The target, a ribonuclease P protein component from Effusibacillus: MNSIHRLKDNRDFQKVFQKGKSFANRYLVLYHAPNQLDHYRVGFSVSKKVGNAVVRNRVKRYLREAVRAEGPDPSLPVDFVIIARPSSAGLDFDGFRKNLVHLLMKTGYIKKESRVNK

The starting binder, a nanobody (VHH) of 122 residues: QVQLQESGGGLVQAGGSLRLSCAASGNSVIGLVMGWYRQAPGKEREFVAGINWEGDTKYADSVKGRFTISRDNAKNTVYLQMNSLKPEDTAVYYCAVFFTTDIDDERPERYWGQGTQVTVSS

A model of the two together, with the target as the first chain:
């Protein structure tokens, strides 16, 4: 399976914001809350101050690919929302990947182990 | 859970000013819209003002030009400066956090504080 399960319904975003916890670094905010499924879902919110629609879509694409590369166990019953902060506007893919890994490790959803760098 | 603590309410004569504050604590409000609603006796709560994390604002038509919302993200605090107060501004004012990042979201879920009374006498 090459795709990830996306959180797209506005009500599901709101439940994560309402019931979830968050952790942030300079570039990203990660909200997370339990779900009742047999897999995780991820939603993306990109600040309007990151850039125009072209830039924001590129950022969403980078984050989607970063989740595909570095995401937690597919069976984890958690909904995530990743907010890209204005400071992330200049990051390349590797920058988004590293910062996503940082948040997932600090929240305990992936383990720091074997290969952090590829 | 997020906790919201309003302050700054009171009794003021028409034409006067008050400044409301609302401090958020507990769980995260990072990136979320915050704002103010009010409820006069016997009426439904109504939107007054909202502000997103980046500082973009929205106001009810009845308060435009008289009220100013602002926020201090470092203190997790939102403010409502109320000028040129009228007796019809008398209400309990509720701080709210909205479970959305988008100030244009029309019907987001939200959490209310306990409220602070504002009374404007003629």
């Amino acid at each position: 399976m090459n795709s990830i399960h996306r959180l797209k319904d506005n009500r599901d975003f709101q439940k994560v914001f309402q019931k979830g916890k968050s952790f942030a670094n300079r570039y990203l905010v990660l909200y997370h809350a339990p779900n009742q499924l047999d897999h995780y879902r991820v939603g993306f919110s990109v600040s309007k101050k990151v850039g125009n629609a072209v830039v924001r879509n590129r950022v969403k694409r980078y984050l989607r690919e970063a989740v595909r590369a570095e995401g937690p166990d597919p069976s984890l019953p958690v909904d995530f929302v990743i907010i890209a902060r204005p400071s992330s506007a200049g990051l390349d893919f590797d920058g988004f990947r590293k910062n996503l890994v940082h948040l997932l490790m600090k929240t305990g959803y992936i383990k720091k182990e074997s290969r952090v760098n590829k | 859970q997020v906790q919201l603590q309003e302050s700054g309410g009171g009794l003021v004569q028409a034409g006067g000013s008050l400044r409301l504050s609302c401090a958020a604590s507990g769980n995260s409000v990072i990136g979320l819209v915050m704002g103010w609603y009010r409820q006069a006796p016997g009426k439904e709560r109504e939107f007054v003002a909202g502000i997103n994390w980046e500082g973009d604002t929205k106001y009810a038509d009845s308060v435009k030009g008289r009220f100013t919302i602002s926020r201090d993200n470092a203190k997790n605090t939102v403010y409502l400066q109320m000028n040129s107060l009228k007796p019809e501004d008398t209400a309990v004012y509720y701080c709210a956090v909205f479970f959305t990042t988008d100030i244009d979201d029309e019907r987001p879920e939200r959490y209310w504080g306990q409220g602070t009374q504002v009374t404007v006498s003629s």

Residues are numbered sequentially along each chain, without an antibody numbering scheme. Every structure and every change in binding described here was computed, not measured.

The site combined a hydrophobic patch around the target's Phe17, Val29 and Tyr31 with a basic flank formed by Lys48, Lys49 and Arg85. The binder's CDR1 loop covered the patch with Ile30 and Leu32, while its Ser28 hydrogen-bonded to target Ser22 and Tyr31. In CDR2, Glu54 met target Ser47 and Lys49. CDR3 rested Phe99 and Thr101 against target Phe17, and its Asp104 formed a salt bridge with target Lys48. Each round edited the incumbent, the best binder up to that point.

## Round 1

Ile30Lys + Phe99Ile underperformed the starting design by a wide margin in silico. Ile30 had lain against target Val29, and Phe99 against target Gln14, Phe17 and Gln18; the variant could not be placed reliably. A charge on the hydrophobic patch or the loss of a broad ring could each have been responsible.

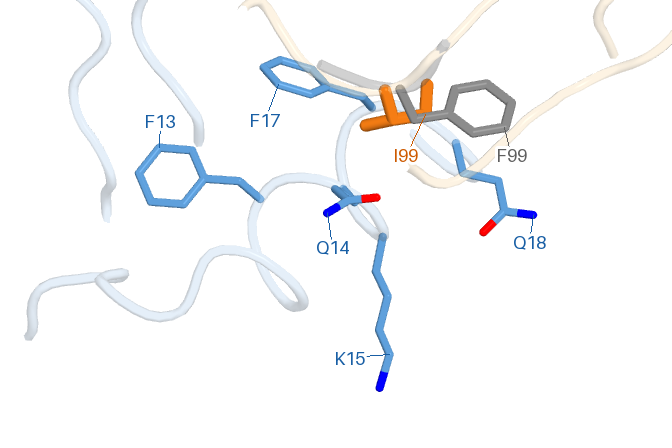
Phe99Ile laid onto the earlier pose, with the old side chain gray, the new one orange and target residues, including Gln14, Phe17 and Gln18, blue. Dashes in these pictures mark polar contacts in a single prediction; the discussion ignores those that don't recur across predictions.

## Round 2

Pro108Ala outperformed the starting design in silico and became the incumbent. Either residue at this CDR3 position only grazed target Gln14. Elsewhere, binder Asn27 gained a hydrogen bond to the backbone of target Gln18, and binder Asp105 lost its bond to target Asn10. Removing the rigid proline may have let the loops settle differently.

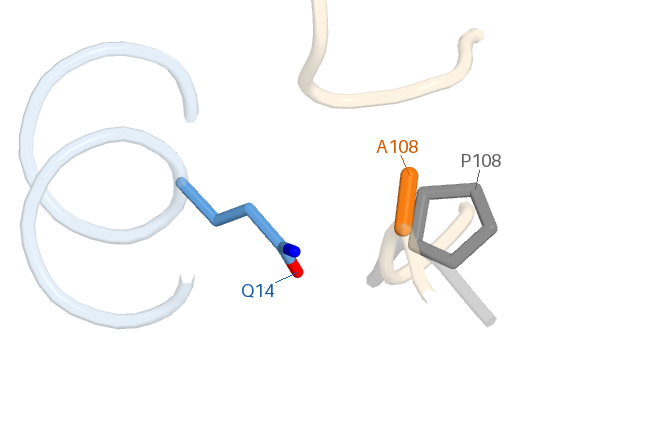
Pro108Ala beside target Gln14.

## Round 3

Trp53Val + Phe99Leu heavily underperformed in silico, with no dependable binding mode. Trp53 in CDR2 had merely brushed target Arg85, whereas Phe99 had been well packed. A second setback involving Phe99 suggested that its ring mattered, although neither round isolated it.

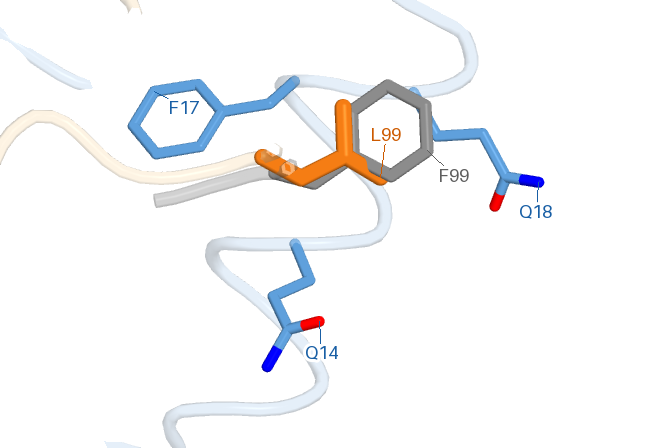
Phe99Leu with target Gln14, Phe17 and Gln18.

## Round 4

Asp102Thr + Asp105Glu roughly matched the incumbent in silico and was not kept. In CDR3, Asp102 had formed a salt bridge with target Lys48; threonine made no lasting contact, and binder Asp104 lost its bridge too. Position 105 stayed marginal, near target Asn10. The contacts did not explain why these losses were tolerated.

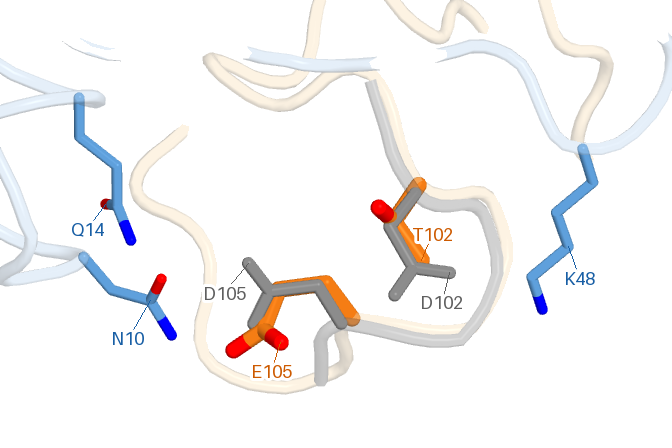
Asp102Thr + Asp105Glu with target Asn10, Gln14 and Lys48.

## Round 5

Glu54Gln underperformed severely in silico. Glu54 had hydrogen-bonded to target Ser47 and Lys49 and leaned on Lys49 and Pro86; with glutamine, the pose became uncertain. Glutamine is similar in shape but neutral, so negative charge near the basic flank was probably what counted.

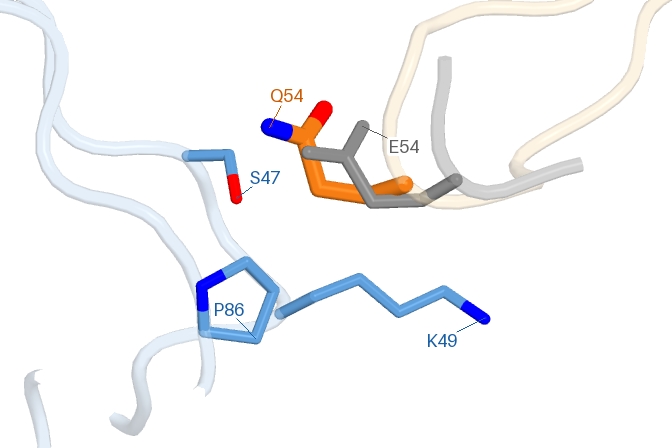
Glu54Gln with target Ser47, Lys49 and Pro86.

## Round 6

With Leu32Glu, the design greatly underperformed in silico and found no convincing placement. Leu32 had sat against target Phe17. A carboxylate is costly to remove from water, and a phenyl ring likely offered little in return.

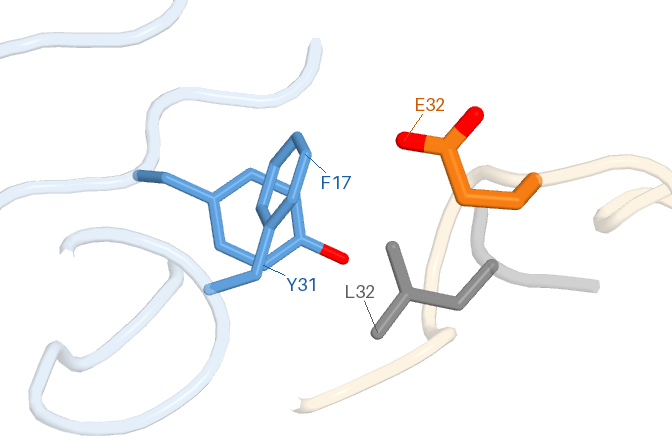
Leu32Glu with target Phe17 and Tyr31.

## Round 7

Ser28Arg + Ala108Trp underperformed by a long way in silico. Ser28 had bonded to target Ser22 and Tyr31, while Ala108 had skimmed target Gln14. No reliable complex emerged, and added bulk at either position might have been the cause.

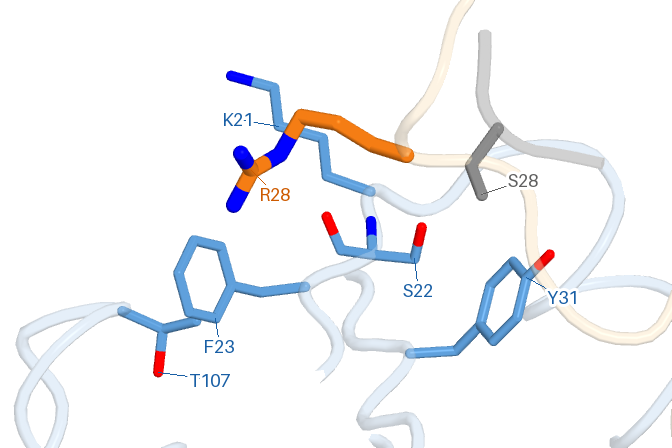
Ser28Arg laid onto the earlier pose, near target Lys21, Ser22, Phe23 and Tyr31.

## Round 8

Trp53Tyr ran about level with the incumbent in silico, and tryptophan stayed. Both rings made only glancing contact with target Arg85, though binder Glu109 stopped packing against target Gln14. One aromatic apparently could stand in for the other.

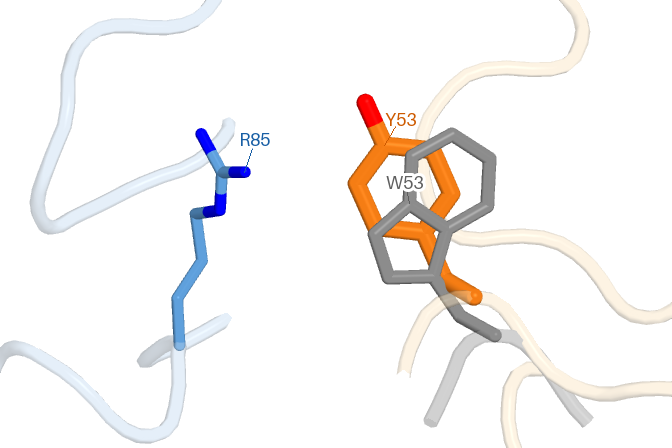
Trp53Tyr beside target Arg85.

## Round 9

Asn52Asp + Thr101His outperformed the incumbent in silico, and both edits were carried forward. Asn52 in CDR2 had lacked a stable partner, but aspartate formed a salt bridge with target Lys49. His101 retained threonine's hydrogen bond to target Ser45 and contact with Ile83, while trading packing on Phe17 for Ser45 and Ser47.

Binder Glu54 gained a salt bridge with target Arg85 and lost its backbone bond to Lys49. Target Tyr31 exchanged contact with binder Ser28 for Leu32. Better charge pairing was a plausible reason for the gain, but neither edit was tested alone.

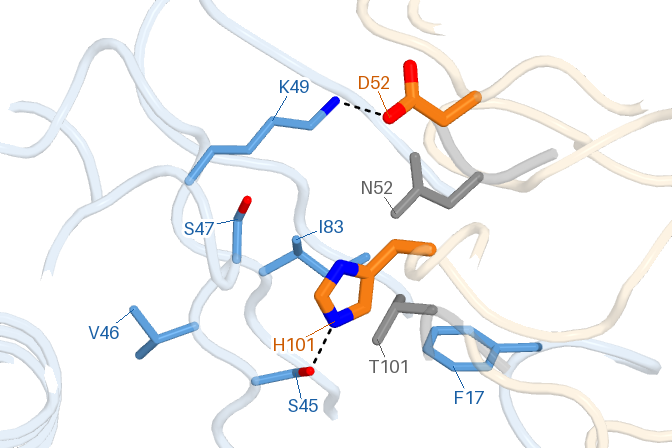
Asn52Asp + Thr101His with target Phe17, Ser45, Ser47, Lys49 and Ile83.

## Round 10

Thr100Ile + Glu109Asp, both in CDR3, sharply underperformed the new incumbent in silico. Glu109 had hydrogen-bonded to target Gln18 and, through its backbone, Gln14; the shorter aspartate hardly reached Gln14. Position 100 lost a faint contact with target Phe17, and binder Asp102 lost its bridge to target Lys48. Reduced reach at 109 may have contributed.

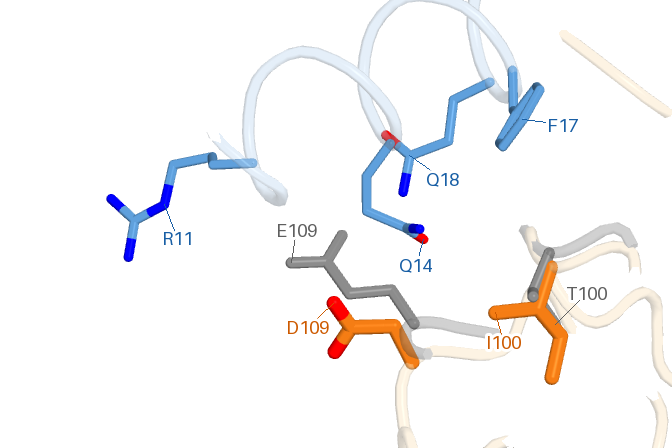
Thr100Ile + Glu109Asp with target Arg11, Gln14, Phe17 and Gln18.

## Round 11

Ser28Ile + Glu106Asp underperformed drastically in silico, leaving the pose unresolved. Glu106 in CDR3 had held no persistent contact, so suspicion fell on removing the Ser28 hydroxyl, which had bonded to target Ser22.

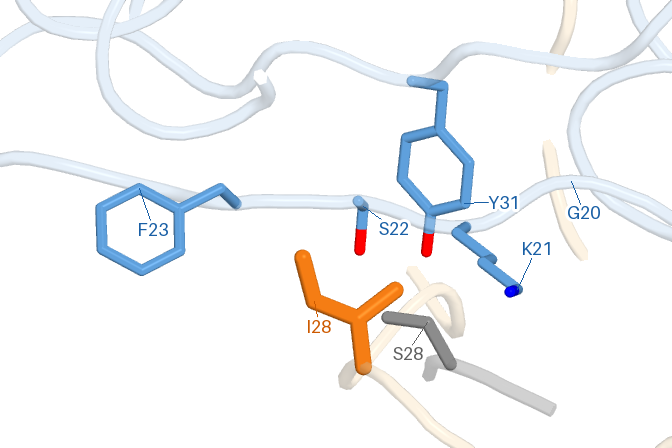
Ser28Ile laid onto the earlier pose, near target Gly20, Ser22 and Tyr31.

## Round 12

Ser28Ile + Trp53Asp underperformed by a large margin in silico. Position 28 exchanged its bond to target Ser22 for a backbone hydrogen bond to Tyr31. Asp53 formed a salt bridge with target Arg85, which tryptophan had only grazed. The two effects could not be separated.

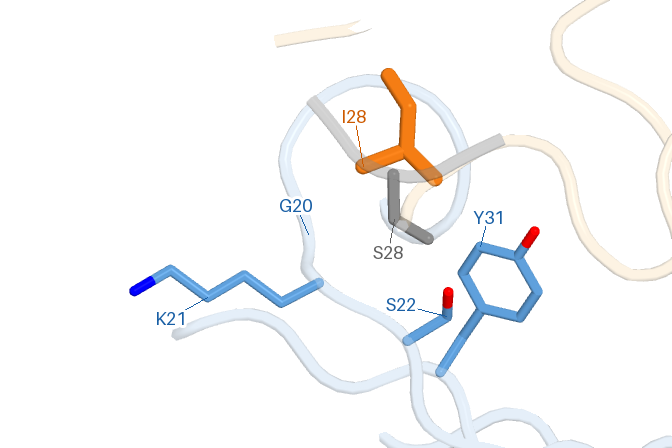
Ser28Ile with target Gly20, Lys21, Ser22 and Tyr31.

## Round 13

Pairing Val33Thr + Trp53Asp gave a design that greatly underperformed in silico. Position 33 in CDR1 had no consistent target contact before or after, and Asp53 again bridged to target Arg85. The recurring aspartate became a suspect.

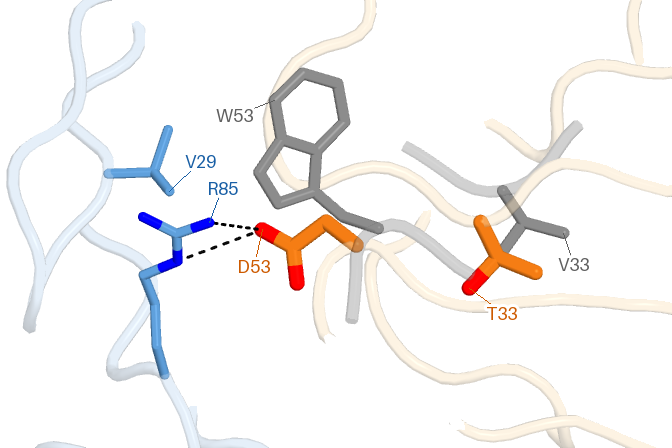
Val33Thr + Trp53Asp with target Val29 and Arg85.

## Round 14

Trp53Asp alone heavily underperformed in silico, so it could have accounted for the previous two results. The bridge to target Arg85 formed, and binder Asn27 and Ser28 even gained hydrogen bonds, leaving the decline unexplained by contacts. Since tyrosine had been tolerated, an aromatic ring here perhaps supported the shape of CDR2. A new salt bridge did not guarantee a better prediction.

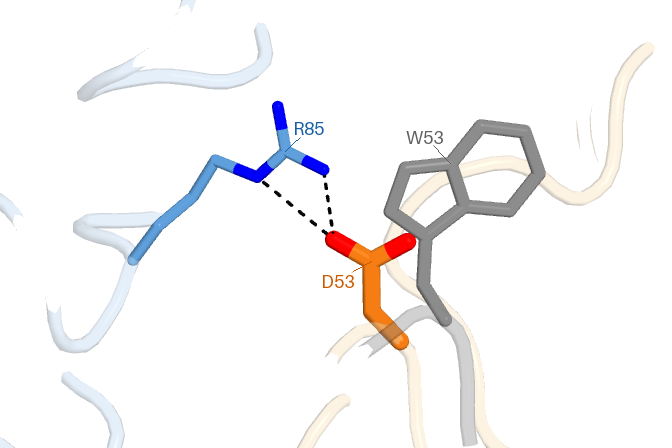
Trp53Asp beside target Arg85.

## Round 15

Ser28Tyr underperformed severely in silico. The bond to target Ser22 gave way to packing against Gln18, the binder shifted, and its Asn27 lost the bond to that glutamine's backbone. The ring was probably too large for serine's place.

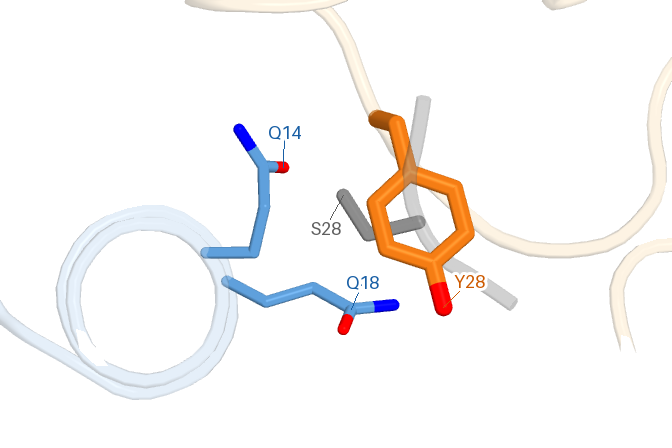
Ser28Tyr with target Gln14 and Gln18, the old binder laid onto the new pose.

## Round 16

Ile30Tyr + His101Gln underperformed by a wide margin in silico. Tyr30 kept the backbone bond to target Tyr31 and added packing against Ser22, Phe23 and Ala24. Gln101 bonded to target Ser45 but lacked histidine's contact with Ile83. That loss or the bulk at 30 may have outweighed the added contacts.

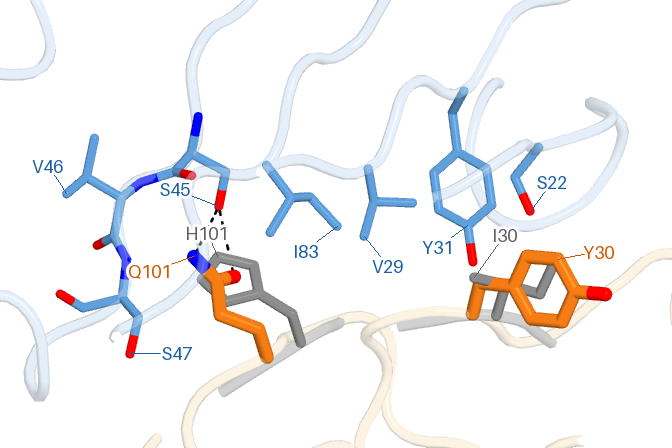
Ile30Tyr + His101Gln with target Ser22, Tyr31, Ser45, Ser47 and Ile83.

## Round 17

With Asp52Trp + Ala108Asn, the binder sharply underperformed in silico and had no trustworthy pose. Ala108 had scarcely met target Gln14, whereas Asp52 had paired with target Lys49. Replacing that small acid with a large ring seemed the likelier cause.

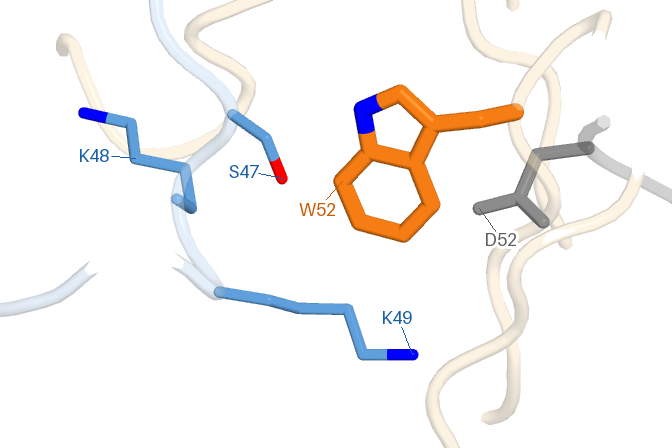
Asp52Trp with target Ser47, Lys48 and Lys49.

## Round 18

Ser28Gly + His101Pro greatly underperformed in silico. Gly28 replaced the bond to target Ser22 with backbone bonds to Gly20 and Tyr31. Pro101 still touched target Ser47 and Ile83 but lost the Ser45 bond. Binder Leu32 also left target Phe17, and binder Asp102 left target Lys48. Flexible glycine might have let CDR1 slip, though either edit could have been responsible.

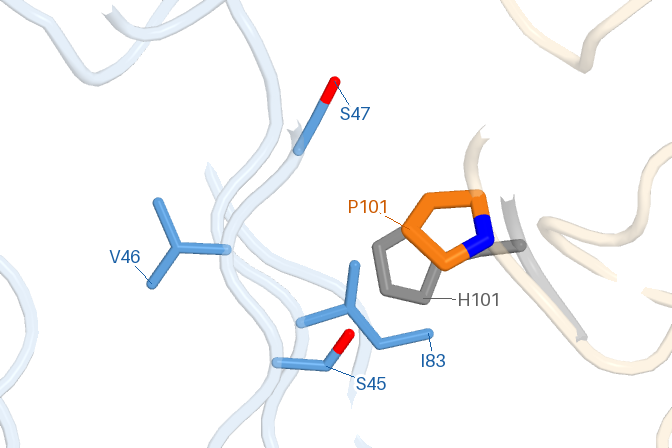
His101Pro with target Ser45, Val46, Ser47 and Ile83.

## Round 19

Glu54Asp + His101Pro outperformed the incumbent in silico and replaced it. Asp54 preserved the salt bridge with target Arg85 and the packing against Pro86. Pro101 gave up target Ser45 and Ser47 and lay against Phe17 and Ile83, suitable partners for a nonpolar ring. Neither edit could be credited alone, but proline's presence here pointed toward Ser28Gly as the liability in round 18.

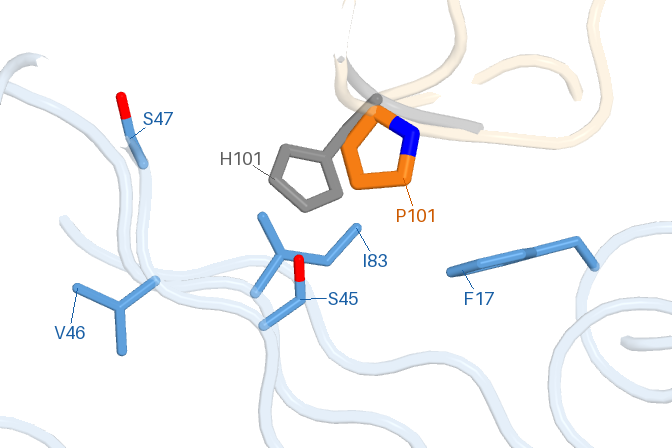
His101Pro with target Phe17, Ser45, Ser47 and Ile83.

## The resulting design

The best design carried Asn52Asp + Glu54Asp + Thr101Pro + Pro108Ala. It far outperformed the starting binder in silico, and its interface was predicted with confidence.

Its sequence: QVQLQESGGGLVQAGGSLRLSCAASGNSVIGLVMGWYRQAPGKEREFVAGIDWDGDTKYADSVKGRFTISRDNAKNTVYLQMNSLKPEDTAVYYCAVFFTPDIDDERAERYWGQGTQVTVSS

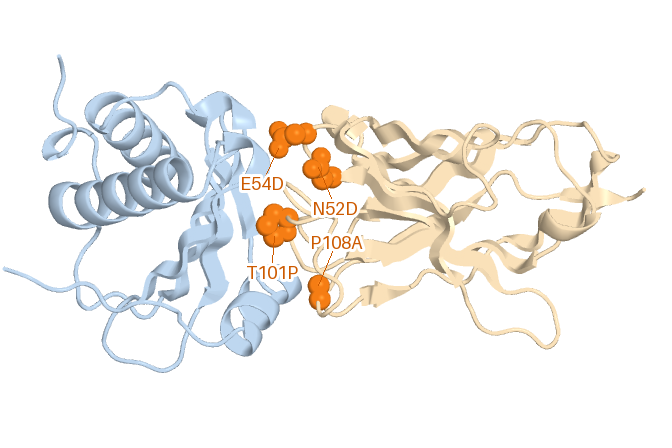
The whole final complex, with the target pale blue, the binder pale orange and side chains that differ from the start as orange spheres.

## What the target wanted

The predictions favored nonpolar cover for the hydrophobic patch: binder Ile30 on target Val29, and binder Leu32, Phe99 and Pro101 around target Phe17, with the proline also reaching Ile83. At the rim, they favored a small hydroxyl at binder 28 for target Ser22, with binder Asn27 and the long Glu109 bonding to target Gln18.

Along the basic flank, they favored acids. Binder Asp54, Asp56 and Asp102 paired with target Arg85, Lys49 and Lys48 respectively, although the Lys48 bridge had proved dispensable in round 4. Binder Asp52 was retained, but its bridge was not among the final contacts.

The clearest things to avoid were an acid at binder 32, loss of charge at 54, a bulky ring at 28, and aspartate in place of the aromatic at 53. Paired edits also argued, less firmly, against aliphatic replacements for Phe99, lysine or tyrosine at 30, and shortening Glu109.